# Fitting a nanobody to the charged strands of ribosomal protein uS17

A surface of β-strands crowded with arginine, lysine and glutamate poses an awkward chemical problem. Burying those charges costs hydration, yet the hydrophobic side chains a binder might grip lie right among them. The target here was such a surface on uS17, a protein of the bacterial small ribosomal subunit, and the binder was a nanobody. All structures and outcomes below are computed predictions, and none comes from a binding experiment.

Target sequence: MNQPAQVDPAASNPAGASSSVASDGVRGGIRKRVVGIVESDKMQKTRVVSVTEQRRHPKYGKYLKRTQTFHVHDEKNESKAGDRVLIIETRPLSRTKRWRLMQVLERAL

Starting nanobody: QVQLVESGGGSVQAGGSLRLSCAASGQRFGPLAMGWFRQAPGKEREGVAALTRGLGNTYYADSVKGRFTVSLDNAKNTVYLQMNSLKPEDTALYYCAANNWQSDELLDPEVYDYWGQGTQVTVSA

Predicted starting complex, target first:
Amino acid sequence: MNQPAQVDPAASNPAGASSSVASDGVRGGIRKRVVGIVESDKMQKTRVVSVTEQRRHPKYGKYLKRTQTFHVHDEKNESKAGDRVLIIETRPLSRTKRWRLMQVLERAL
Amino acid sequence: QVQLVESGGGSVQAGGSLRLSCAASGQRFGPLAMGWFRQAPGKEREGVAALTRGLGNTYYADSVKGRFTVSLDNAKNTVYLQMNSLKPEDTALYYCAANNWQSDELLDPEVYDYWGQGTQVTVSA
């Protein structure tokens, strides 16, 4: 029932080119990884995660903060609201889910 | 509100080693980014080394690559700077800095919201 390798290798990932290789979510490239805070854990296997990044404005040269929210797949419902989590960009899992949970870094409780 | 306390500075002869420590406190989660900066008299503050929590990335100024190592003890919420093969040019006031946001420019002091008071490192010829 618990098959970490099948869950971990993204065997359910629509690897596109007919390949179900475990690294298909990262085949040929590097998936973006970001750290965020779980804002909502109301849905099964889905979390709303806010991510704030600080980037230098290309024209004005000063740093600006941008906050985005993402729908994140959490297969095991392991993260809870308030947790700091590491998420990784993945192939589309649904219309709105483009990210999955990699790790809970710090628990709110 | 993050409080940063540096320690480990001192005087050594060229070729020697020092290890700086920076303990972070004052917030529930550890800072996402932590870095070391230095400022010699008459010069601008410059980035030395930095890392991000969770992502595993480390960053070094070219002038210290291969001699300095930044590391993190998550349990103690403490970042270290191991400085080997020290040179007189490394003499400076060393600062710890921290930030709660992701950035591509972790050696830029403008990225950091929180700063320690600094610890002096003096390297004699």

Numbering runs sequentially along each chain and follows no antibody scheme. In the starting model, the nanobody's CDR1 and CDR2 loops covered target V35, I37, R84 and E106, while CDR3 lay along the target stretch from T52 to K65. A script chose the substitutions, all in the nanobody, and each candidate was compared with the incumbent, the best design up to that point.

## Candidate 1: G30P and N99Y

Combining G30P in CDR1 with N99Y in CDR3 was predicted to be severely deleterious. The backbone of G30 had hydrogen-bonded to target R84 and E106, and N99 to target Q54, but the candidate could not be placed reliably on the target. Proline lacks a backbone NH and tyrosine is much bulkier than asparagine, so either could have been responsible. The starting design remained the incumbent.

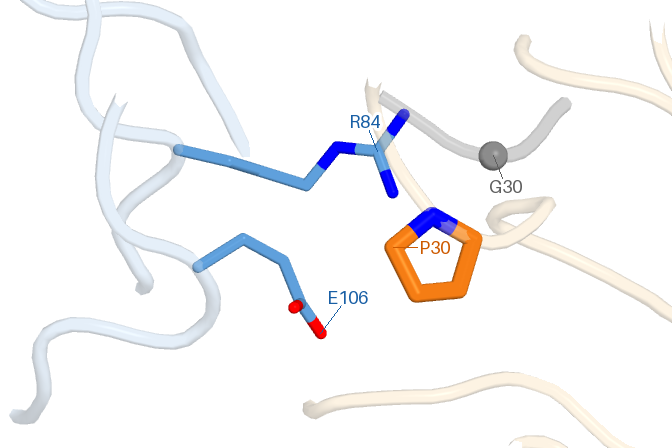
G30P beside target R84 and E106, with the old side chain in gray, the new one in orange and target residues in blue. Here and below, any dashes link polar atoms that lie close in one sampled model; the text counts only contacts that most of the models share.

## Candidate 2: L32F and E110P

The calculation disfavored L32F with E110P, and both were dropped. Position 32 still touched target V35, and position 110 still touched target Y63. Elsewhere, the backbone of binder V111 gained a hydrogen bond to target Q54, but binder F29 left target I37 and binder D108 lost its salt bridge to target R56. The cost may have lain in these indirect losses.

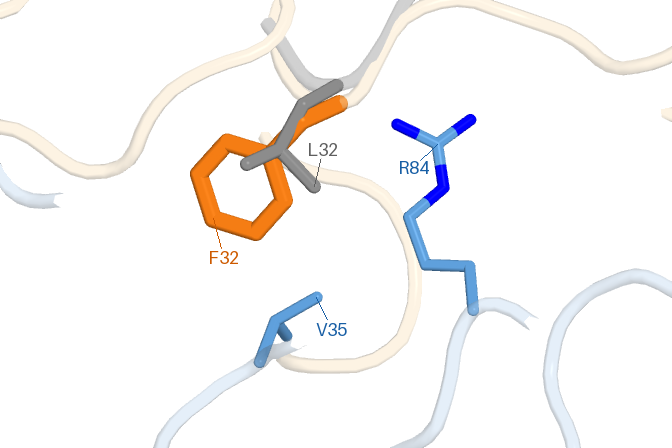
L32F with target V35 and R84.

## Candidate 3: G54Y

G54Y, in CDR2, was predicted to be beneficial and became the incumbent. Glycine had only grazed target L86 and L105, whereas tyrosine rested against L105 and E106 and hydrogen-bonded to E106. A ring tipped with a hydroxyl plausibly suits a spot where leucine adjoins a carboxylate.

The pose shifted, bringing binder L32 against target R84 and relieving a close approach between binder R53 and that same arginine. The G30 backbone lost its bond to target E106, while the V111 backbone gained one to target Q54.

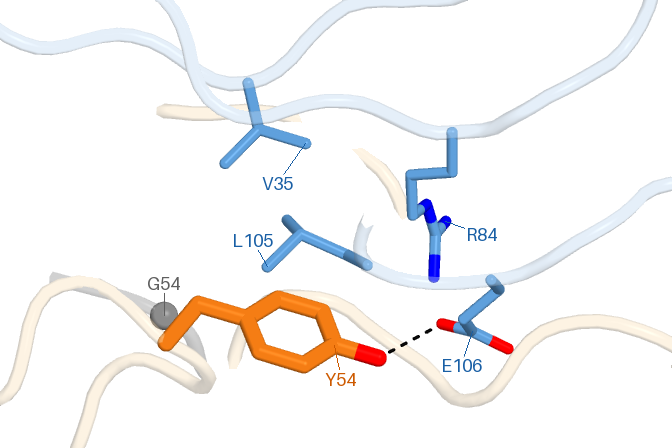
G54Y among target V35, R84, L105 and E106, with the old binder laid onto the new pose.

## Candidate 4: F29L and Y59D

F29L together with Y59D was predicted to be neutral, so the incumbent stayed. Binder F29 had reached target I37, R84, E106 and R107, of which leucine kept only R84 and E106. Position 59 had no lasting target contact in either form. In the shifted pose, the G30 backbone regained E106, but binder Q102 and V111 each lost a hydrogen bond. The contacts do not explain why these losses cost so little.

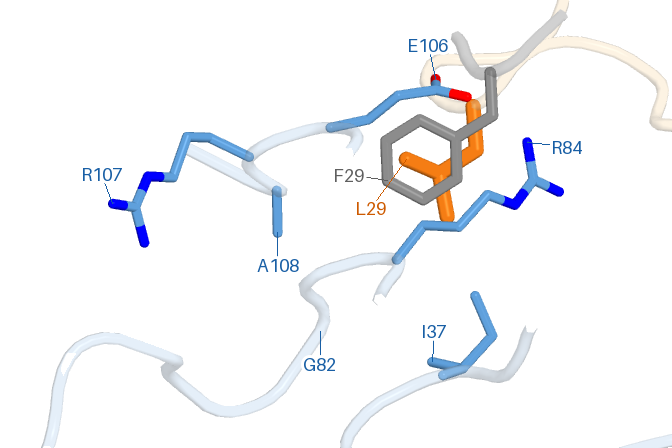
F29L near target I37, R84, E106 and R107.

## Candidate 5: F29H and Y54N

The pairing of F29H and Y54N was strongly disfavored by the calculation and was discarded. Histidine hydrogen-bonded to target E106 and the backbone of G82, but gave up I37 and R107. Asparagine kept target L105 while losing the tyrosine's hold on E106. Binder R53 again approached target R84, and binder L55 and N99 lost target R33 and Q54, respectively. New polar bonds apparently could not repay so much lost contact.

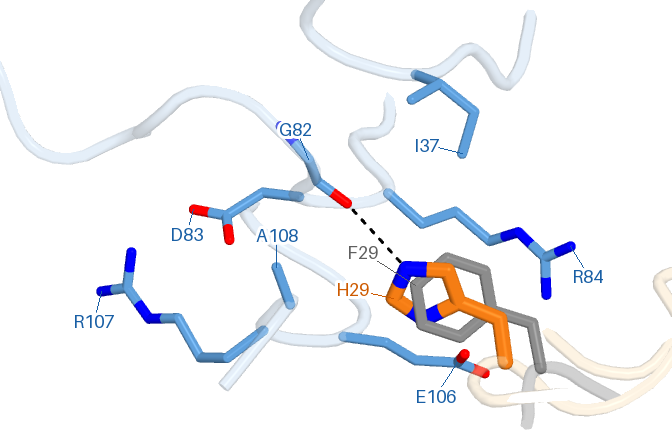
F29H near target I37, G82, R84 and E106.

## Candidate 6: L55Q

On its own, L55Q in CDR2 was predicted to be damaging and was not kept. Leucine had lain against target R33. Glutamine preserved that contact, bonded to the R33 backbone and also reached target L86. However, binder Y54 no longer rested against target E106, and F29 lost target R107. Leucine may have supported the neighboring interface better, despite making fewer contacts itself.

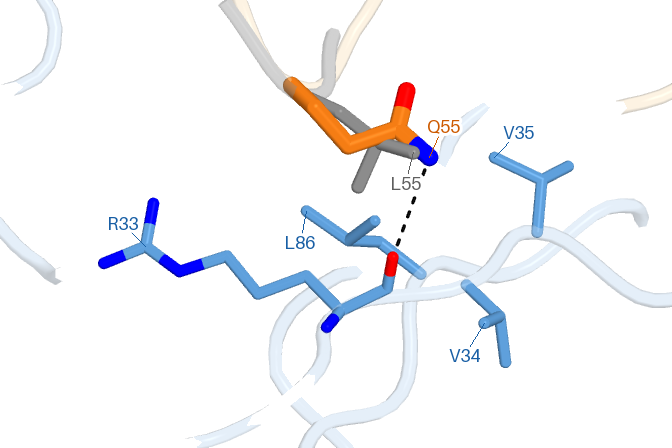
L55Q beside target R33, V35 and L86, with the old binder laid onto the new pose.

## Candidate 7: Y54N and W101F

Y54N with W101F was predicted to be deleterious, leaving the incumbent in place. In CDR3, phenylalanine touched the same target residues as tryptophan: T52, Q54 and K65. Asparagine again retained L105 but lost E106, which formed a salt bridge with binder R53 as the pose moved. Losing the tyrosine was the likelier cause, although the smaller ring at 101 may have contributed.

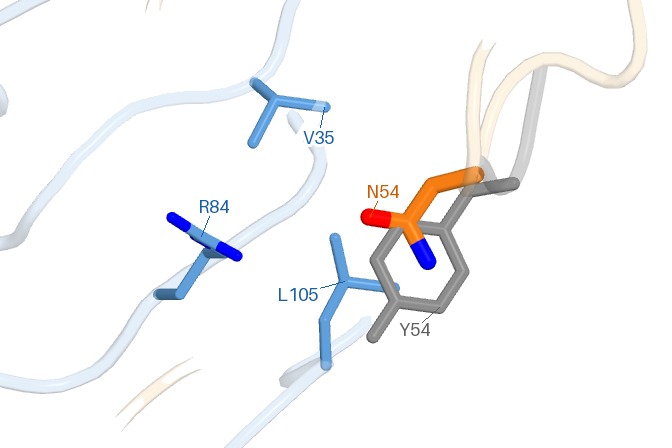
Y54N with target V35, R84 and L105, the old binder laid onto the new pose.

## Candidate 8: F29Y and L55D

The calculation disfavored F29Y combined with L55D, and neither was carried forward. Y29 kept target I37, R84 and E106, lost R107, and added a hydrogen bond to the G82 backbone. Aspartate at 55 held no stable contact, even though leucine's partner had been the positively charged R33. Binder Y54 also stopped resting against E106. Perhaps that arginine offered mainly a surface to lean on, which a short carboxylate would use poorly.

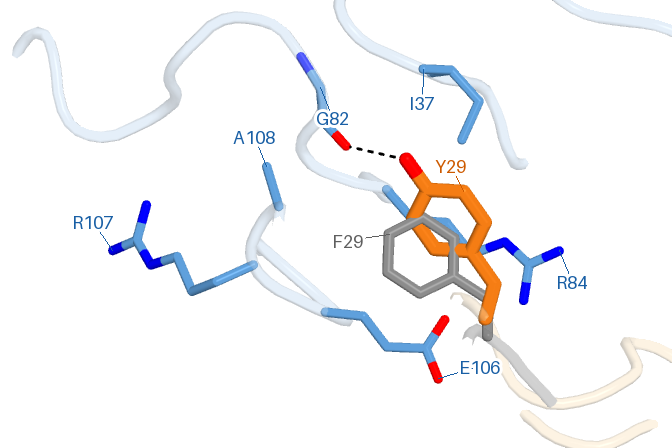
F29Y near target I37, G82, R84 and E106.

## Candidate 9: L55Y and D108N

Substituting L55Y and D108N was predicted to be damaging, so the incumbent stood. Tyrosine merely brushed target S12 and R33, where leucine had sat firmly against R33. In CDR3, asparagine kept the hydrogen bond to target Y63, but lost the close fit against it and, being uncharged, the salt bridge to R56. The pose moved, returning binder R53 to the vicinity of target R84. Either substitution could account for the decline.

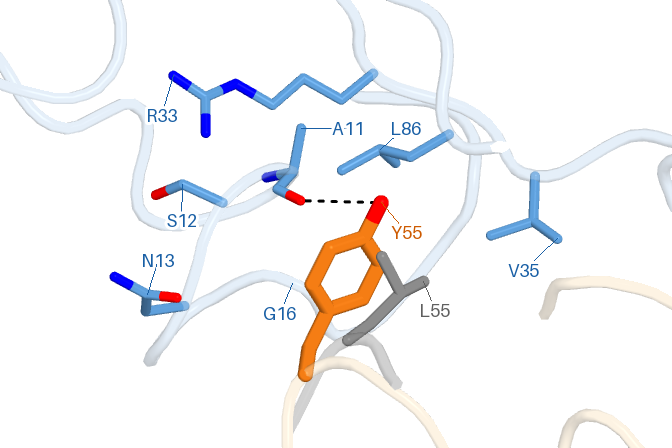
L55Y near target S12, R33, V35 and L86.

## Candidate 10: L55G and V111S

L55G alongside V111S was disfavored and set aside. Serine reproduced valine's contact with target Y63 and its backbone bond to Q54, while glycine had no side chain to offer target R33. The pose shifted, and binder N99 and Q102 lost hydrogen bonds, although W101 gained one to target Q54. The vacancy at 55 was the more evident local defect.

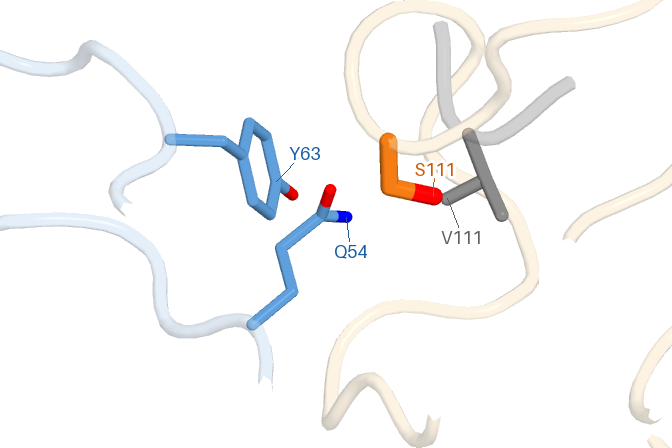
V111S with target Q54 and Y63.

## Candidate 11: L32F

Tested alone, L32F was predicted to be deleterious and was rejected. Leucine had touched both target V35 and R84, but phenylalanine kept only V35. As the pose adjusted, binder Y54 engaged R84, while F29 lost target I37 and L55 lost R33. The larger, rigid ring seemed to dislodge its neighbors, echoing the loss of I37 in candidate 2.

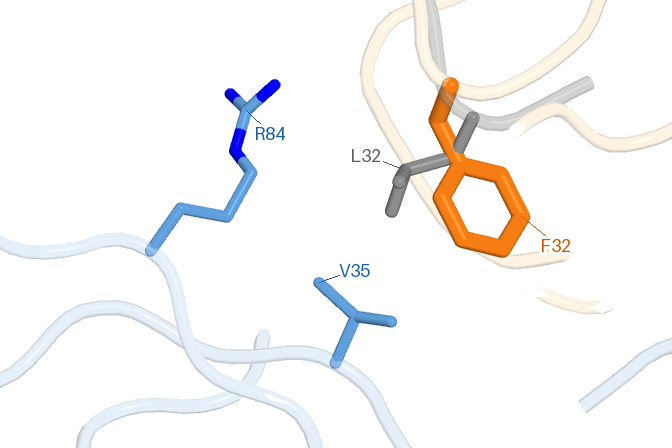
L32F beside target V35 and R84.

## Candidate 12: L32Y and E105P

The calculation also went against L32Y with E105P, and the incumbent held. Proline at binder position 105 preserved glutamate's contact with target Y63. Tyrosine at 32 behaved much like phenylalanine: it retained target V35, ceded R84 to binder Y54, and coincided with F29 leaving I37. This suggested a poor fit for aromatic rings at 32, though the proline's share was unknown.

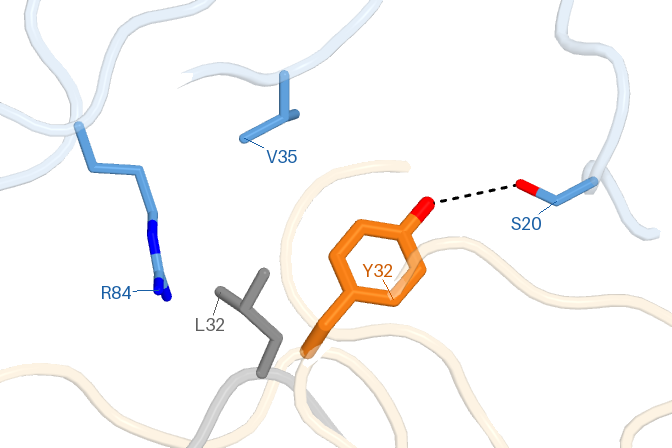
L32Y with target S20, V35 and R84.

## Candidate 13: L32D and N57Y

L32D plus N57Y was predicted to be damaging and went no further. In CDR2, Y57 reached target Q6, whereas asparagine had had no regular partner. Aspartate at 32 lost both V35 and R84, and the G30 backbone lost its bond to R84 in the altered pose. A carboxylate was probably a poor neighbor for valine, even with an arginine close by.

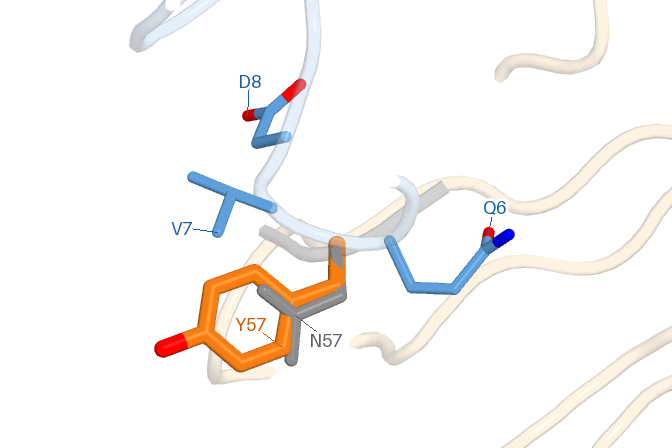
N57Y near target Q6, V7 and D8, with the old binder laid onto the new pose.

## Candidate 14: Y54E and D104T

Y54E with D104T was disfavored by the calculation, and both were dropped. Glutamate touched target V35 and L105 but lost E106, whose negative charge would be expected to repel it. Binder R53 once more drew close to target R84. In CDR3, threonine only skimmed target Q54, and the aspartate it replaced had made no persistent contact, pointing to position 54 as the likelier problem.

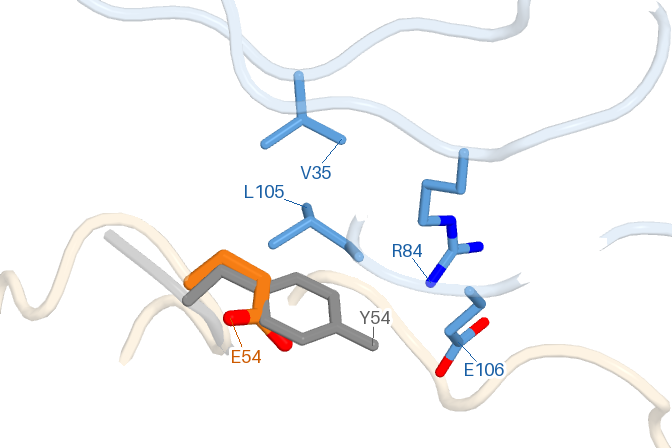
Y54E among target V35, R84, L105 and E106.

## Candidate 15: F29Y and Y59E

F29Y paired with Y59E was predicted to be advantageous, and both entered the incumbent. Y29 retained target I37 and R84 and hydrogen-bonded to the G82 backbone, giving up E106 and R107. The pose shifted, and binder R28 lost its bond to the backbone of target A108.

Tyrosine plausibly combined phenylalanine's hydrophobic contact with a polar anchor, in which case L55D may have masked the benefit in candidate 8. Position 59 stayed clear of the target, but an indirect contribution from the glutamate could not be excluded.

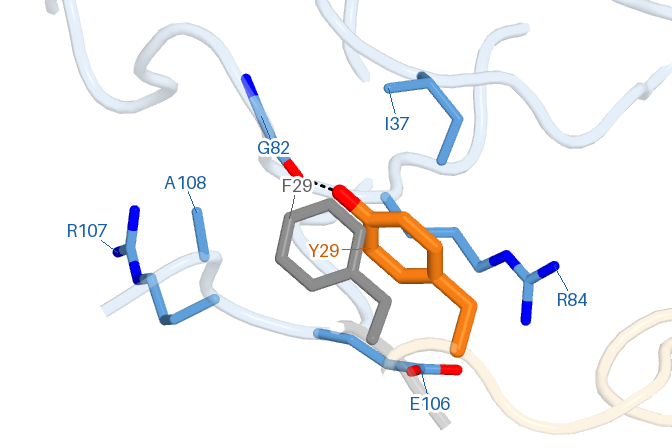
F29Y beside target I37, G82, R84 and E106.

## Candidate 16: L32G

The single substitution L32G was predicted to be highly deleterious and was not adopted. Removing the leucine side chain erased its contacts with target V35 and R84. The pose moved, binder Y54 no longer rested against E106, and even V111 in CDR3 lost its backbone bond to target Q54. Leucine appeared to brace the interface well beyond its own patch.

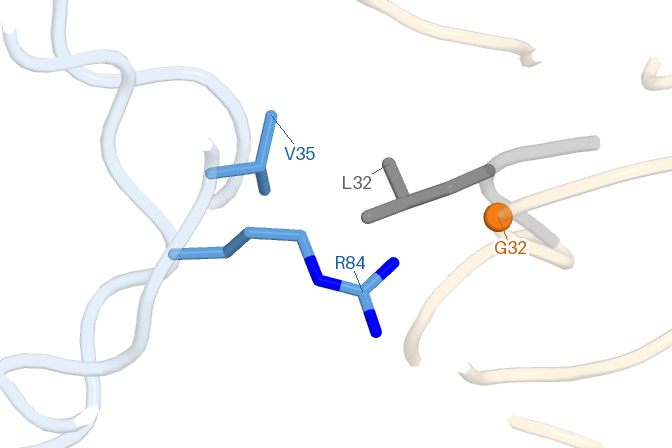
L32G with target V35 and R84.

## Candidate 17: G30K and D104R

The calculation favored G30K with D104R, and this candidate became the incumbent. Position 30 kept its backbone bond to target R84 and recovered the one to E106, while the lysine also lay against E106. A long, positive side chain could reasonably suit that glutamate.

R104, replacing an aspartate with no stable partner, sat near the like charge of target R55. In the shifted pose, binder Q102 gained contact with target E53, and binder D113 lost its salt bridge to K65. The contacts made a better case for the lysine, but neither substitution was tested alone.

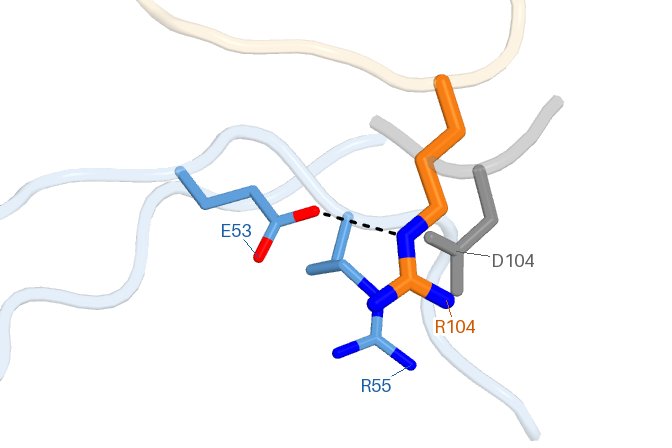
D104R near target E53 and R55.

## The resulting design

Candidate 17 was the best overall, carrying F29Y, G30K, G54Y, Y59E and D104R. It was predicted to be far better than the starting nanobody, and its interface was modelled with confidence.

Final nanobody: QVQLVESGGGSVQAGGSLRLSCAASGQRYKPLAMGWFRQAPGKEREGVAALTRYLGNTEYADSVKGRFTVSLDNAKNTVYLQMNSLKPEDTALYYCAANNWQSRELLDPEVYDYWGQGTQVTVSA

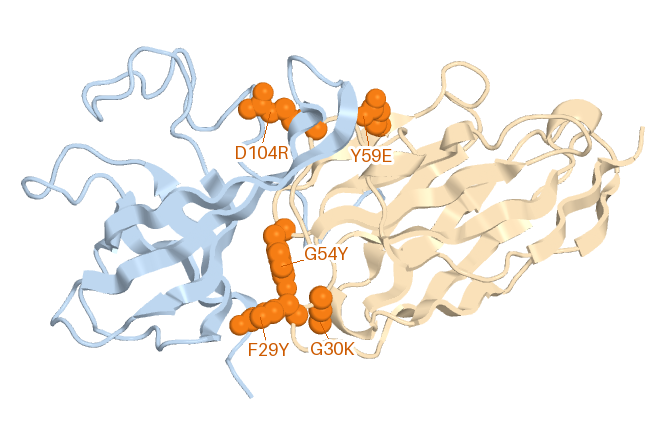
The final complex, with the target in pale blue, the binder in pale orange and side chains that differ from the start as orange spheres.

## What this target wants from a binder

The predictions favored side chains that paired hydrophobic contact with a well-placed polar group. The clearest was tyrosine at binder position 54, covering target V35 and L105 while bonding to E106; designs with glycine, asparagine or glutamate there fared worse. Tyrosine at 29, against target I37 and R84 and bonded to G82, and lysine at 30, against E106 with its backbone bonds intact, were each favored as part of a pair.

Leucine was preferred at 32, against target V35 and R84, and at 55, against target R33 and V35. Every candidate that replaced either was disfavored, whether with a ring, a polar group or glycine. Nearby arginines did not rescue designs with aspartate at these positions.

In CDR3, the favored design kept N99 and Q102 bonded to target Q54, W101 against T52 and K65, and E105, D108, E110 and V111 around Y63, with D108 also bridging to R56. These positions were changed only in pairs, if at all, so their individual needs remained less certain. The predictions argued most strongly against emptying position 32, combining G30P with N99Y, and trading the aromatic residues at both 29 and 54 for smaller polar ones.